The target is a bacterial transposase family protein, possibly just one domain of it. The site lies mostly on helices, along with the N-terminus and nearby loops, and mixes charged and hydrophobic side chains.

Target sequence: MNYEASKQLTDARFKRLVGVQRTTFEEMLAVLKTDYQLKHAKGGRKPKLSLEDLLMATLQYVREYRTYEQIAAD

The starting binder is an antibody Fv: VH: QVQLQQWGAGLLKPSETLSLTCAVYGGSLSNYSWSWIRQPPGKGLEWIGEIDTDENSGYNPSLKSRVTISVDTSKNQFSLKLSSVTAADTAVYYCARTPLGGQNYDLINWGQGTLVTVSS VL: DVVMTQSPLSLPVTPGEPASISCRSSQSLLFFNGQTYLDWYLQKPGQSPQLLIYLASKRFSGVPDRFSGSGSGTDFTLKISRVEAEDVGVYYCMQGLEEPDTFGQGTKVEIK

The two are predicted to dock like this:
Amino acid sequence: MNYEASKQLTDARFKRLVGVQRTTFEEMLAVLKTDYQLKHAKGGRKPKLSLEDLLMATLQYVREYRTYEQIAAD
Amino acid sequence: QVQLQQWGAGLLKPSETLSLTCAVYGGSLSNYSWSWIRQPPGKGLEWIGEIDTDENSGYNPSLKSRVTISVDTSKNQFSLKLSSVTAADTAVYYCARTPLGGQNYDLINWGQGTLVTVSS
Amino acid sequence: DVVMTQSPLSLPVTPGEPASISCRSSQSLLFFNGQTYLDWYLQKPGQSPQLLIYLASKRFSGVPDRFSGSGSGTDFTLKISRVEAEDVGVYYCMQGLEEPDTFGQGTKVEIK
């Protein structure tokens, strides 16, 4: 399931898989797209991952760390 | 250790409302999804639905018109209501915990189960 | 709904021997974060289900290393390298990608 297909998920399921609400993800993505365009307006290198994939990988890393700490503290 | 303890009425008549509560000990409700799953006697598992503390909920389409899952953060509990029960709703009902986010442990803690019997 | 199909449904085993359980999903369980949302649960006699394997291949905390999960896309396998008497019960695969969560029919593992 790619990012475009994930739009068919319920908001509850998206938050369960991603760790943030869909609207929050989209706001973060908009900020990242704007920042990327400003930094690479001169024809800089294209990232290996889409900005959506990069944002998802970052969120997954942060959530994995926090969940691990919570389970270990139990 | 996080532990889930569940309770509710075990014997119902047709058309009544099933009501179960799950209490969470040794942990917070925040940052988790809270689920109900059922198992008819001698049969497999069926997911009923889930809720988080921001009240994002999801329900099995087969049950959605009859099911409500609620959270009570002040009591560290969540609950299941299933209206208009029939004999087909006879099952062991489980509550369960899922961490939110991308590493995605799924149903990592389960309650002890509650047998609910609906008379024929 | 995503349909989960297990094979075999009954698996008599001799302690000390390997065991293998297959699970097939009606669609891919891969999400765009690179993870595959397939779990394995064990329900021992008279107990609640317990998580064994998550994300197709990762062992949950406290699960012995004789349990291993593999597979991708739509085809998955749980292996027990050396079955012990405490491993008896019903094994379920589950997909957690699309709502509703759906389980396989279960595989009953018992001592012959």

All structures and binding outcomes here are computed predictions, not measurements. Numbering is sequential along each chain, not by an antibody scheme. Binder residues are marked heavy or light, and unmarked residues are the target's.

## Step 1: heavy P99L

Heavy P99, in CDR-H3, rests against T67. The leucine variant shows far poorer predicted binding. No reliable pose emerges, perhaps because proline's rigid ring holds the loop in shape.

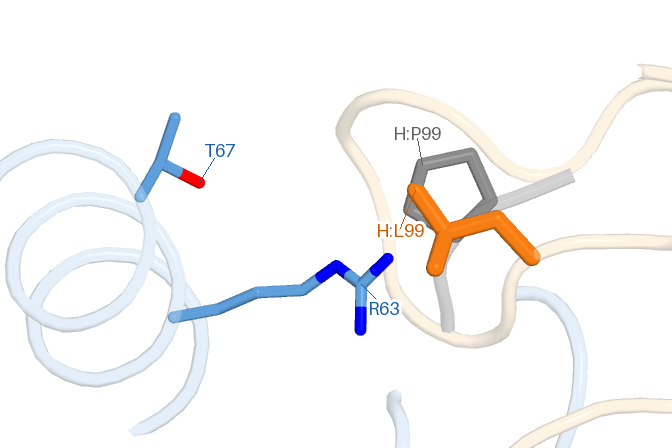
Heavy P99L near R63 and T67, with the old side chain gray, the new one orange and target residues blue. Here and below, any dashes link polar atoms that lie close in one sampled model; the text follows the consensus of the predictions, so the two can differ.

## Step 2: heavy G26R/Y32F and light E99D

In CDR-H1, heavy G26 grazes D74 and heavy Y32 lies against Q70. Light E99, in CDR-L3, hydrogen-bonds to T10. Predicted binding moves in neither direction, and the swaps are dropped. The old contacts persist, while light D99 also touches R13 and light L97 meets M1, to no apparent benefit.

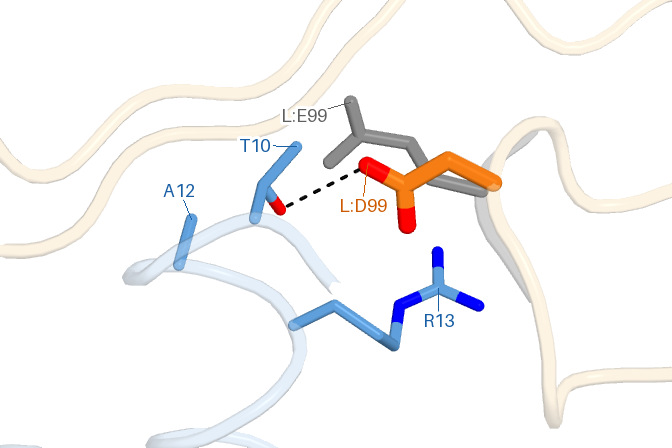
Light E99D with T10, A12 and R13.

## Step 3: heavy E50D

Heavy E50, in CDR-H2, forms salt bridges with R13 and R16. In silico, the variant's affinity falls far below that of the best design so far. Its placement is uncertain. Aspartate keeps the charge but is one carbon shorter, so it probably cannot reach both arginines.

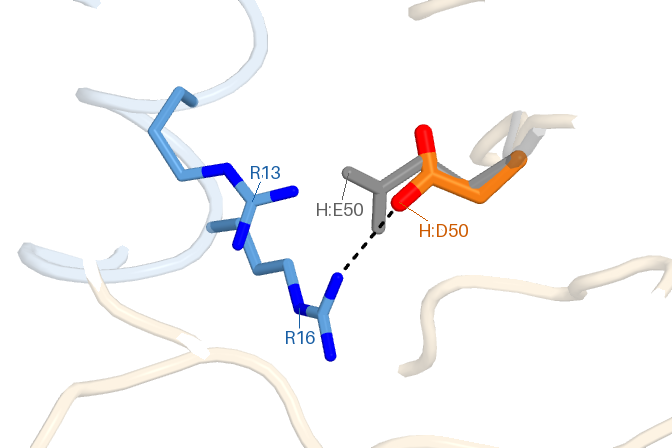
Heavy E50D with R13 and R16.

## Step 4: light Q35R

Light Q35, in CDR-L1, only brushes Q60. The variant shows essentially unchanged predicted binding and is not kept. The arginine lies against Q60 and forms a salt bridge with E64, which may be too exposed to water to add much.

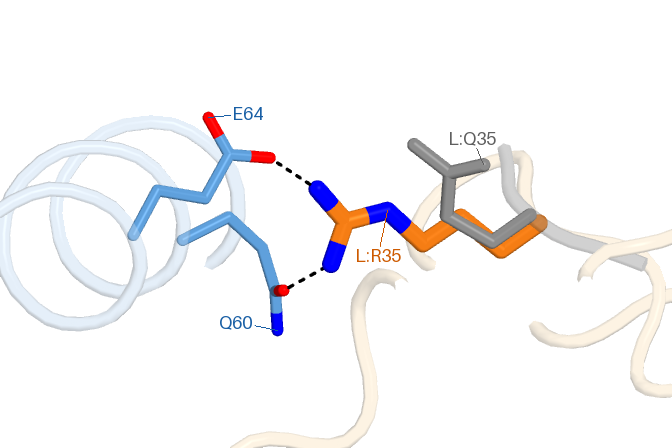
Light Q35R with Q60 and E64.

## Step 5: heavy S33F/L100I/Q103D

Heavy S33, in CDR-H1, has no steady contact. In CDR-H3, heavy L100 touches K15 and R16, and heavy Q103 touches E64 and T67. Predicted binding moves upward, making this the best design so far.

Heavy F33 now covers A12, K15 and R16, and heavy I100 meets K15 and G19. Heavy D103 lies against Q60 and the like-charged E64. Light L97 reaches M1, and the light E98 backbone hydrogen-bonds to R13. The added ring may help by filling empty space, but no swap can be credited alone.

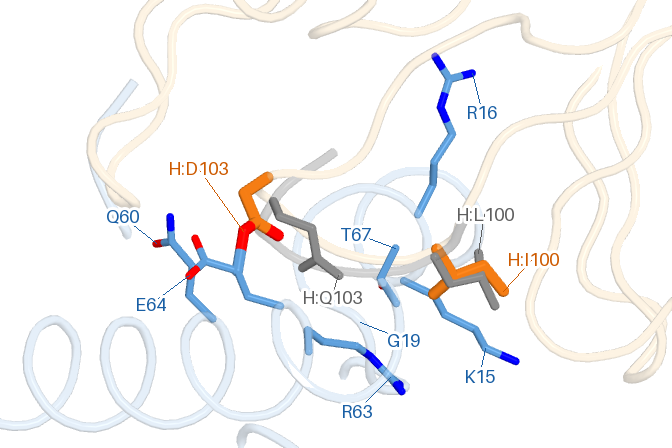
Heavy L100I/Q103D with K15, R16, G19, Q60 and E64.

## Step 6: heavy E50W/N56H and light F31V

Heavy E50 pairs with R13 and R16, and heavy N56 touches A12. Light F31, in CDR-L1, nestles among M1, S6, L9, L17 and V18. Modelled affinity declines sharply from the best design so far, with no dependable pose. Losing the acid and shrinking the hydrophobic side chain are both plausible causes.

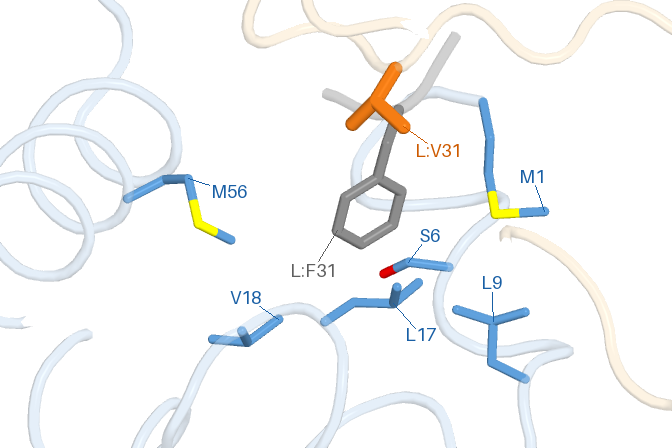
Light F31V laid onto the earlier pose, among M1, S6, L9, L17 and V18.

## Step 7: heavy F33L/Y105D and light D101L

Heavy F33 covers A12, K15 and R16, heavy Y105 touches I71, and light D101, in CDR-L3, forms salt bridges with R13 and R16. The variant shows much poorer predicted binding. It has no trustworthy pose. Removing a partner of both arginines is a likely cause, though two aromatic rings go too.

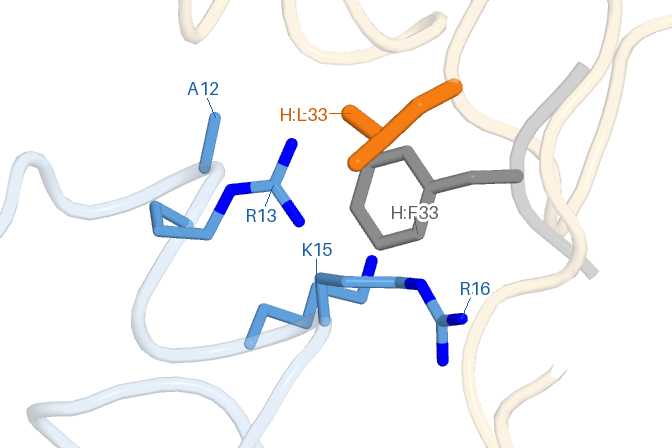
Heavy F33L with A12, R13, K15 and R16.

## Step 8: heavy D54Y and light Y37L/D101Y

Heavy D54 pairs with K15, light Y37 leans on L17, and light D101 pairs with R13 and R16. Predicted binding heads steeply downward, and the pose is unresolved. Two acids facing basic residues disappear together, which may explain the loss, though the smaller side chain beside L17 could contribute.

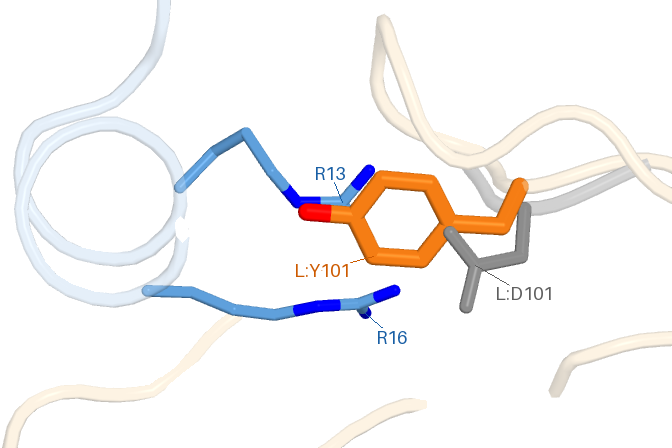
Light D101Y laid onto the earlier pose, with R13 and R16.

## Step 9: light E99D

This swap, now made alone, shortens the acid that hydrogen-bonds to T10. Computed affinity is on par with the best design so far, which stands. The aspartate keeps that bond and also touches R13, so either length seems to serve.

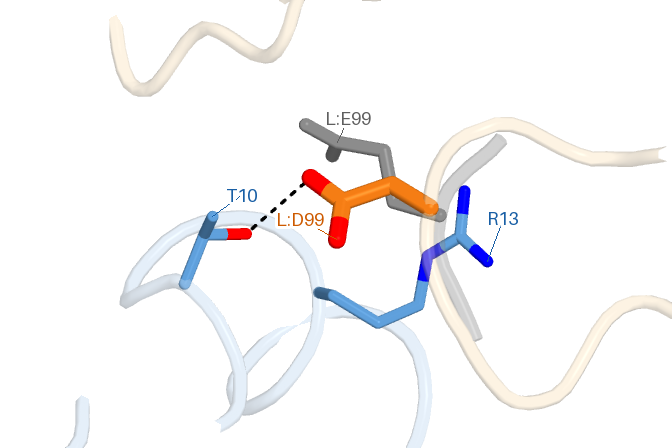
Light E99D with T10 and R13.

## Step 10: heavy D103N/Y105F and light F31Y

Heavy D103 lies by Q60 and E64, heavy Y105 touches I71, and light F31 sits in its largely hydrophobic pocket. The variant shows far poorer predicted binding.

Heavy N103 hydrogen-bonds to E64 and heavy F105 adds T67, but light Y31 leaves the pocket and touches only A5. Light L30 loses its backbone bond to M1, and light F32 shifts away from Y3 and M56. The pocket may have no room for a hydroxyl, although the heavy swaps cannot be ruled out.

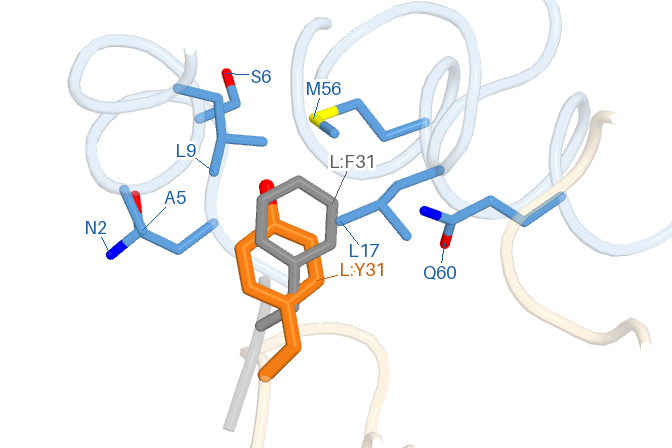
Light F31Y with A5, S6, L9 and L17.

## Step 11: heavy Y105Q

Heavy Y105, in CDR-H3, rests on I71. Predicted binding stays about level, and the swap is not kept. The glutamine makes no steady contact, suggesting that the contact with I71 contributes little.

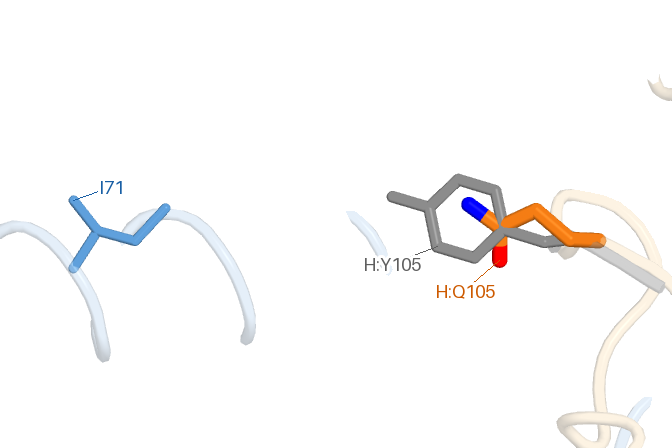
Heavy Y105Q beside I71.

## Step 12: heavy G102I

Heavy G102, in CDR-H3, makes a backbone-to-backbone hydrogen bond with L17. In silico, affinity improves, and this becomes the best design so far. The isoleucine only grazes L17 and R63 and the bond is no longer seen, so the contacts do not explain the gain. A branched residue might stiffen the loop.

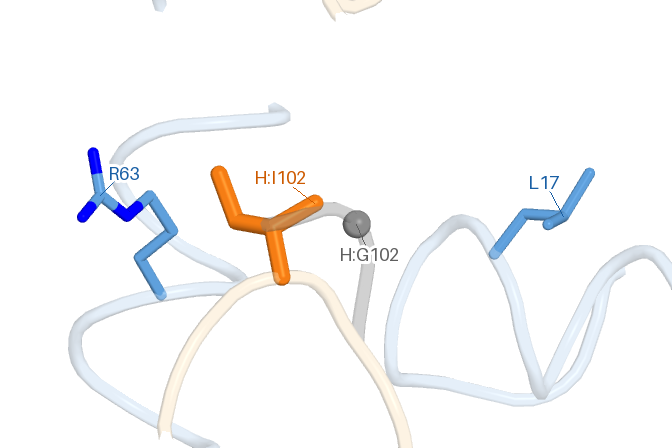
Heavy G102I near L17 and R63, with the old binder laid onto the new pose.

## Step 13: heavy D52L

Heavy D52, in CDR-H2, forms a salt bridge with K15. The variant shows much poorer predicted binding and cannot be placed reliably. Leucine is similar in shape but uncharged, suggesting that K15 needs this acid even with heavy D54 nearby.

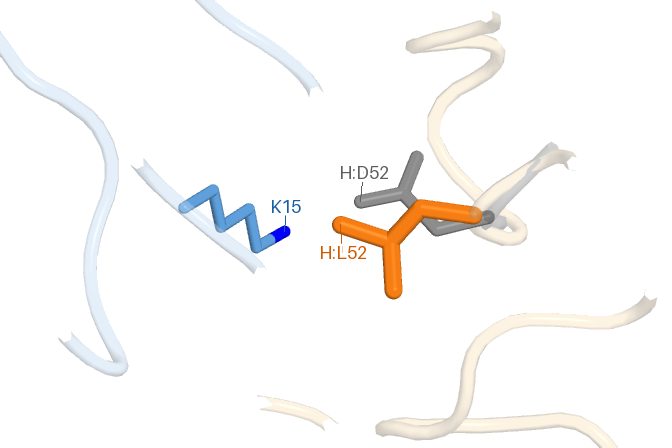
Heavy D52L laid onto the earlier pose, beside K15.

## Step 14: light F31W

Light F31 contacts M1, S6, L9, L17 and V18. Predicted binding moves far downward. Tryptophan keeps L9, L17 and V18 and adds M56, but loses M1 and S6. Light L30 and light F32 both lose their backbone bonds to M1, and light F32 leaves F25. The larger ring probably pries the loop from the target's N-terminus.

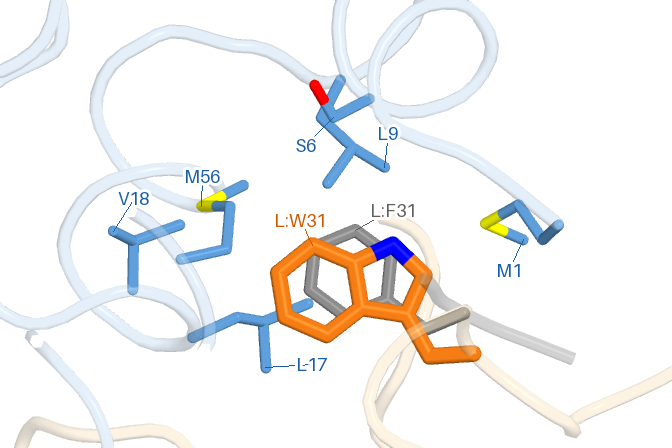
Light F31W with M1, S6, L9, L17, V18 and M56.

## Step 15: heavy I100R

Heavy I100 now touches K15, G19 and R66. Computed affinity improves over the best design so far, and the swap is kept. Arginine retains those contacts and adds a salt bridge with E69, a hydrogen bond to the G19 backbone and a bond from its own backbone to R66. These likely outweigh the nearby positive charges of K15 and R66, and the lost contacts of heavy F33 with A12 and heavy T98 with R16.

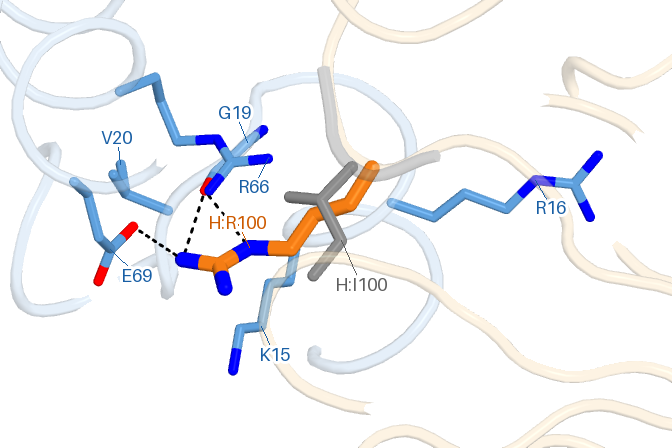
Heavy I100R with K15, G19, R66 and E69.

## What this target wants

The best design overall carries heavy S33F/L100R/G102I/Q103D. It has a confidently modelled interface and is predicted to bind far better than the start.

Final sequence: VH: QVQLQQWGAGLLKPSETLSLTCAVYGGSLSNYFWSWIRQPPGKGLEWIGEIDTDENSGYNPSLKSRVTISVDTSKNQFSLKLSSVTAADTAVYYCARTPRGIDNYDLINWGQGTLVTVSS VL: DVVMTQSPLSLPVTPGEPASISCRSSQSLLFFNGQTYLDWYLQKPGQSPQLLIYLASKRFSGVPDRFSGSGSGTDFTLKISRVEAEDVGVYYCMQGLEEPDTFGQGTKVEIK

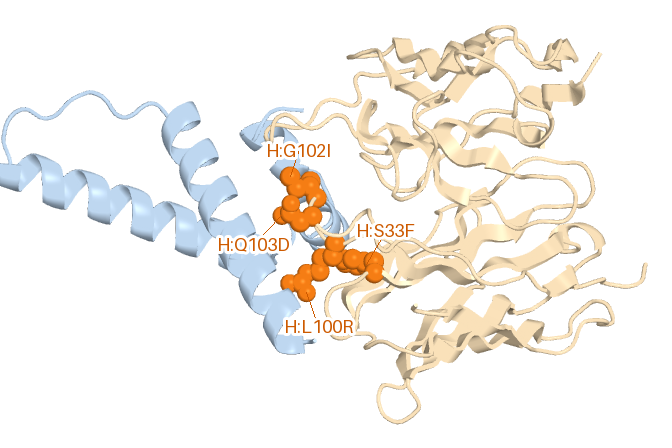
The final complex, with the target pale blue, the binder pale orange and side chains that differ from the start as orange spheres.

The predictions favor acids facing R13, K15 and R16: a full-length glutamate at heavy 50 and aspartate at heavy 52. Aspartates at heavy 54 and light 101 also look worth keeping, though they were only changed alongside other swaps. The pocket around L9, L17 and V18 favors phenylalanine at light 31, with light F32 on the neighboring hydrophobic surface and the loop's backbone bonded to M1.

In CDR-H3, the predictions favor proline at heavy 99, arginine at heavy 100 to reach G19 and E69, and isoleucine at heavy 102 against R63. Heavy F33, over K15 and R16, and heavy D103, which ends up paired with R63, belong to a favorable combination whose parts remain unseparated.

The swaps tried alone at light 35, light 99 and heavy 105 make little predicted difference. The predictions argue against shortening the acid at heavy 50, stripping acids from the basic patch, enlarging light F31 or replacing heavy P99 with leucine.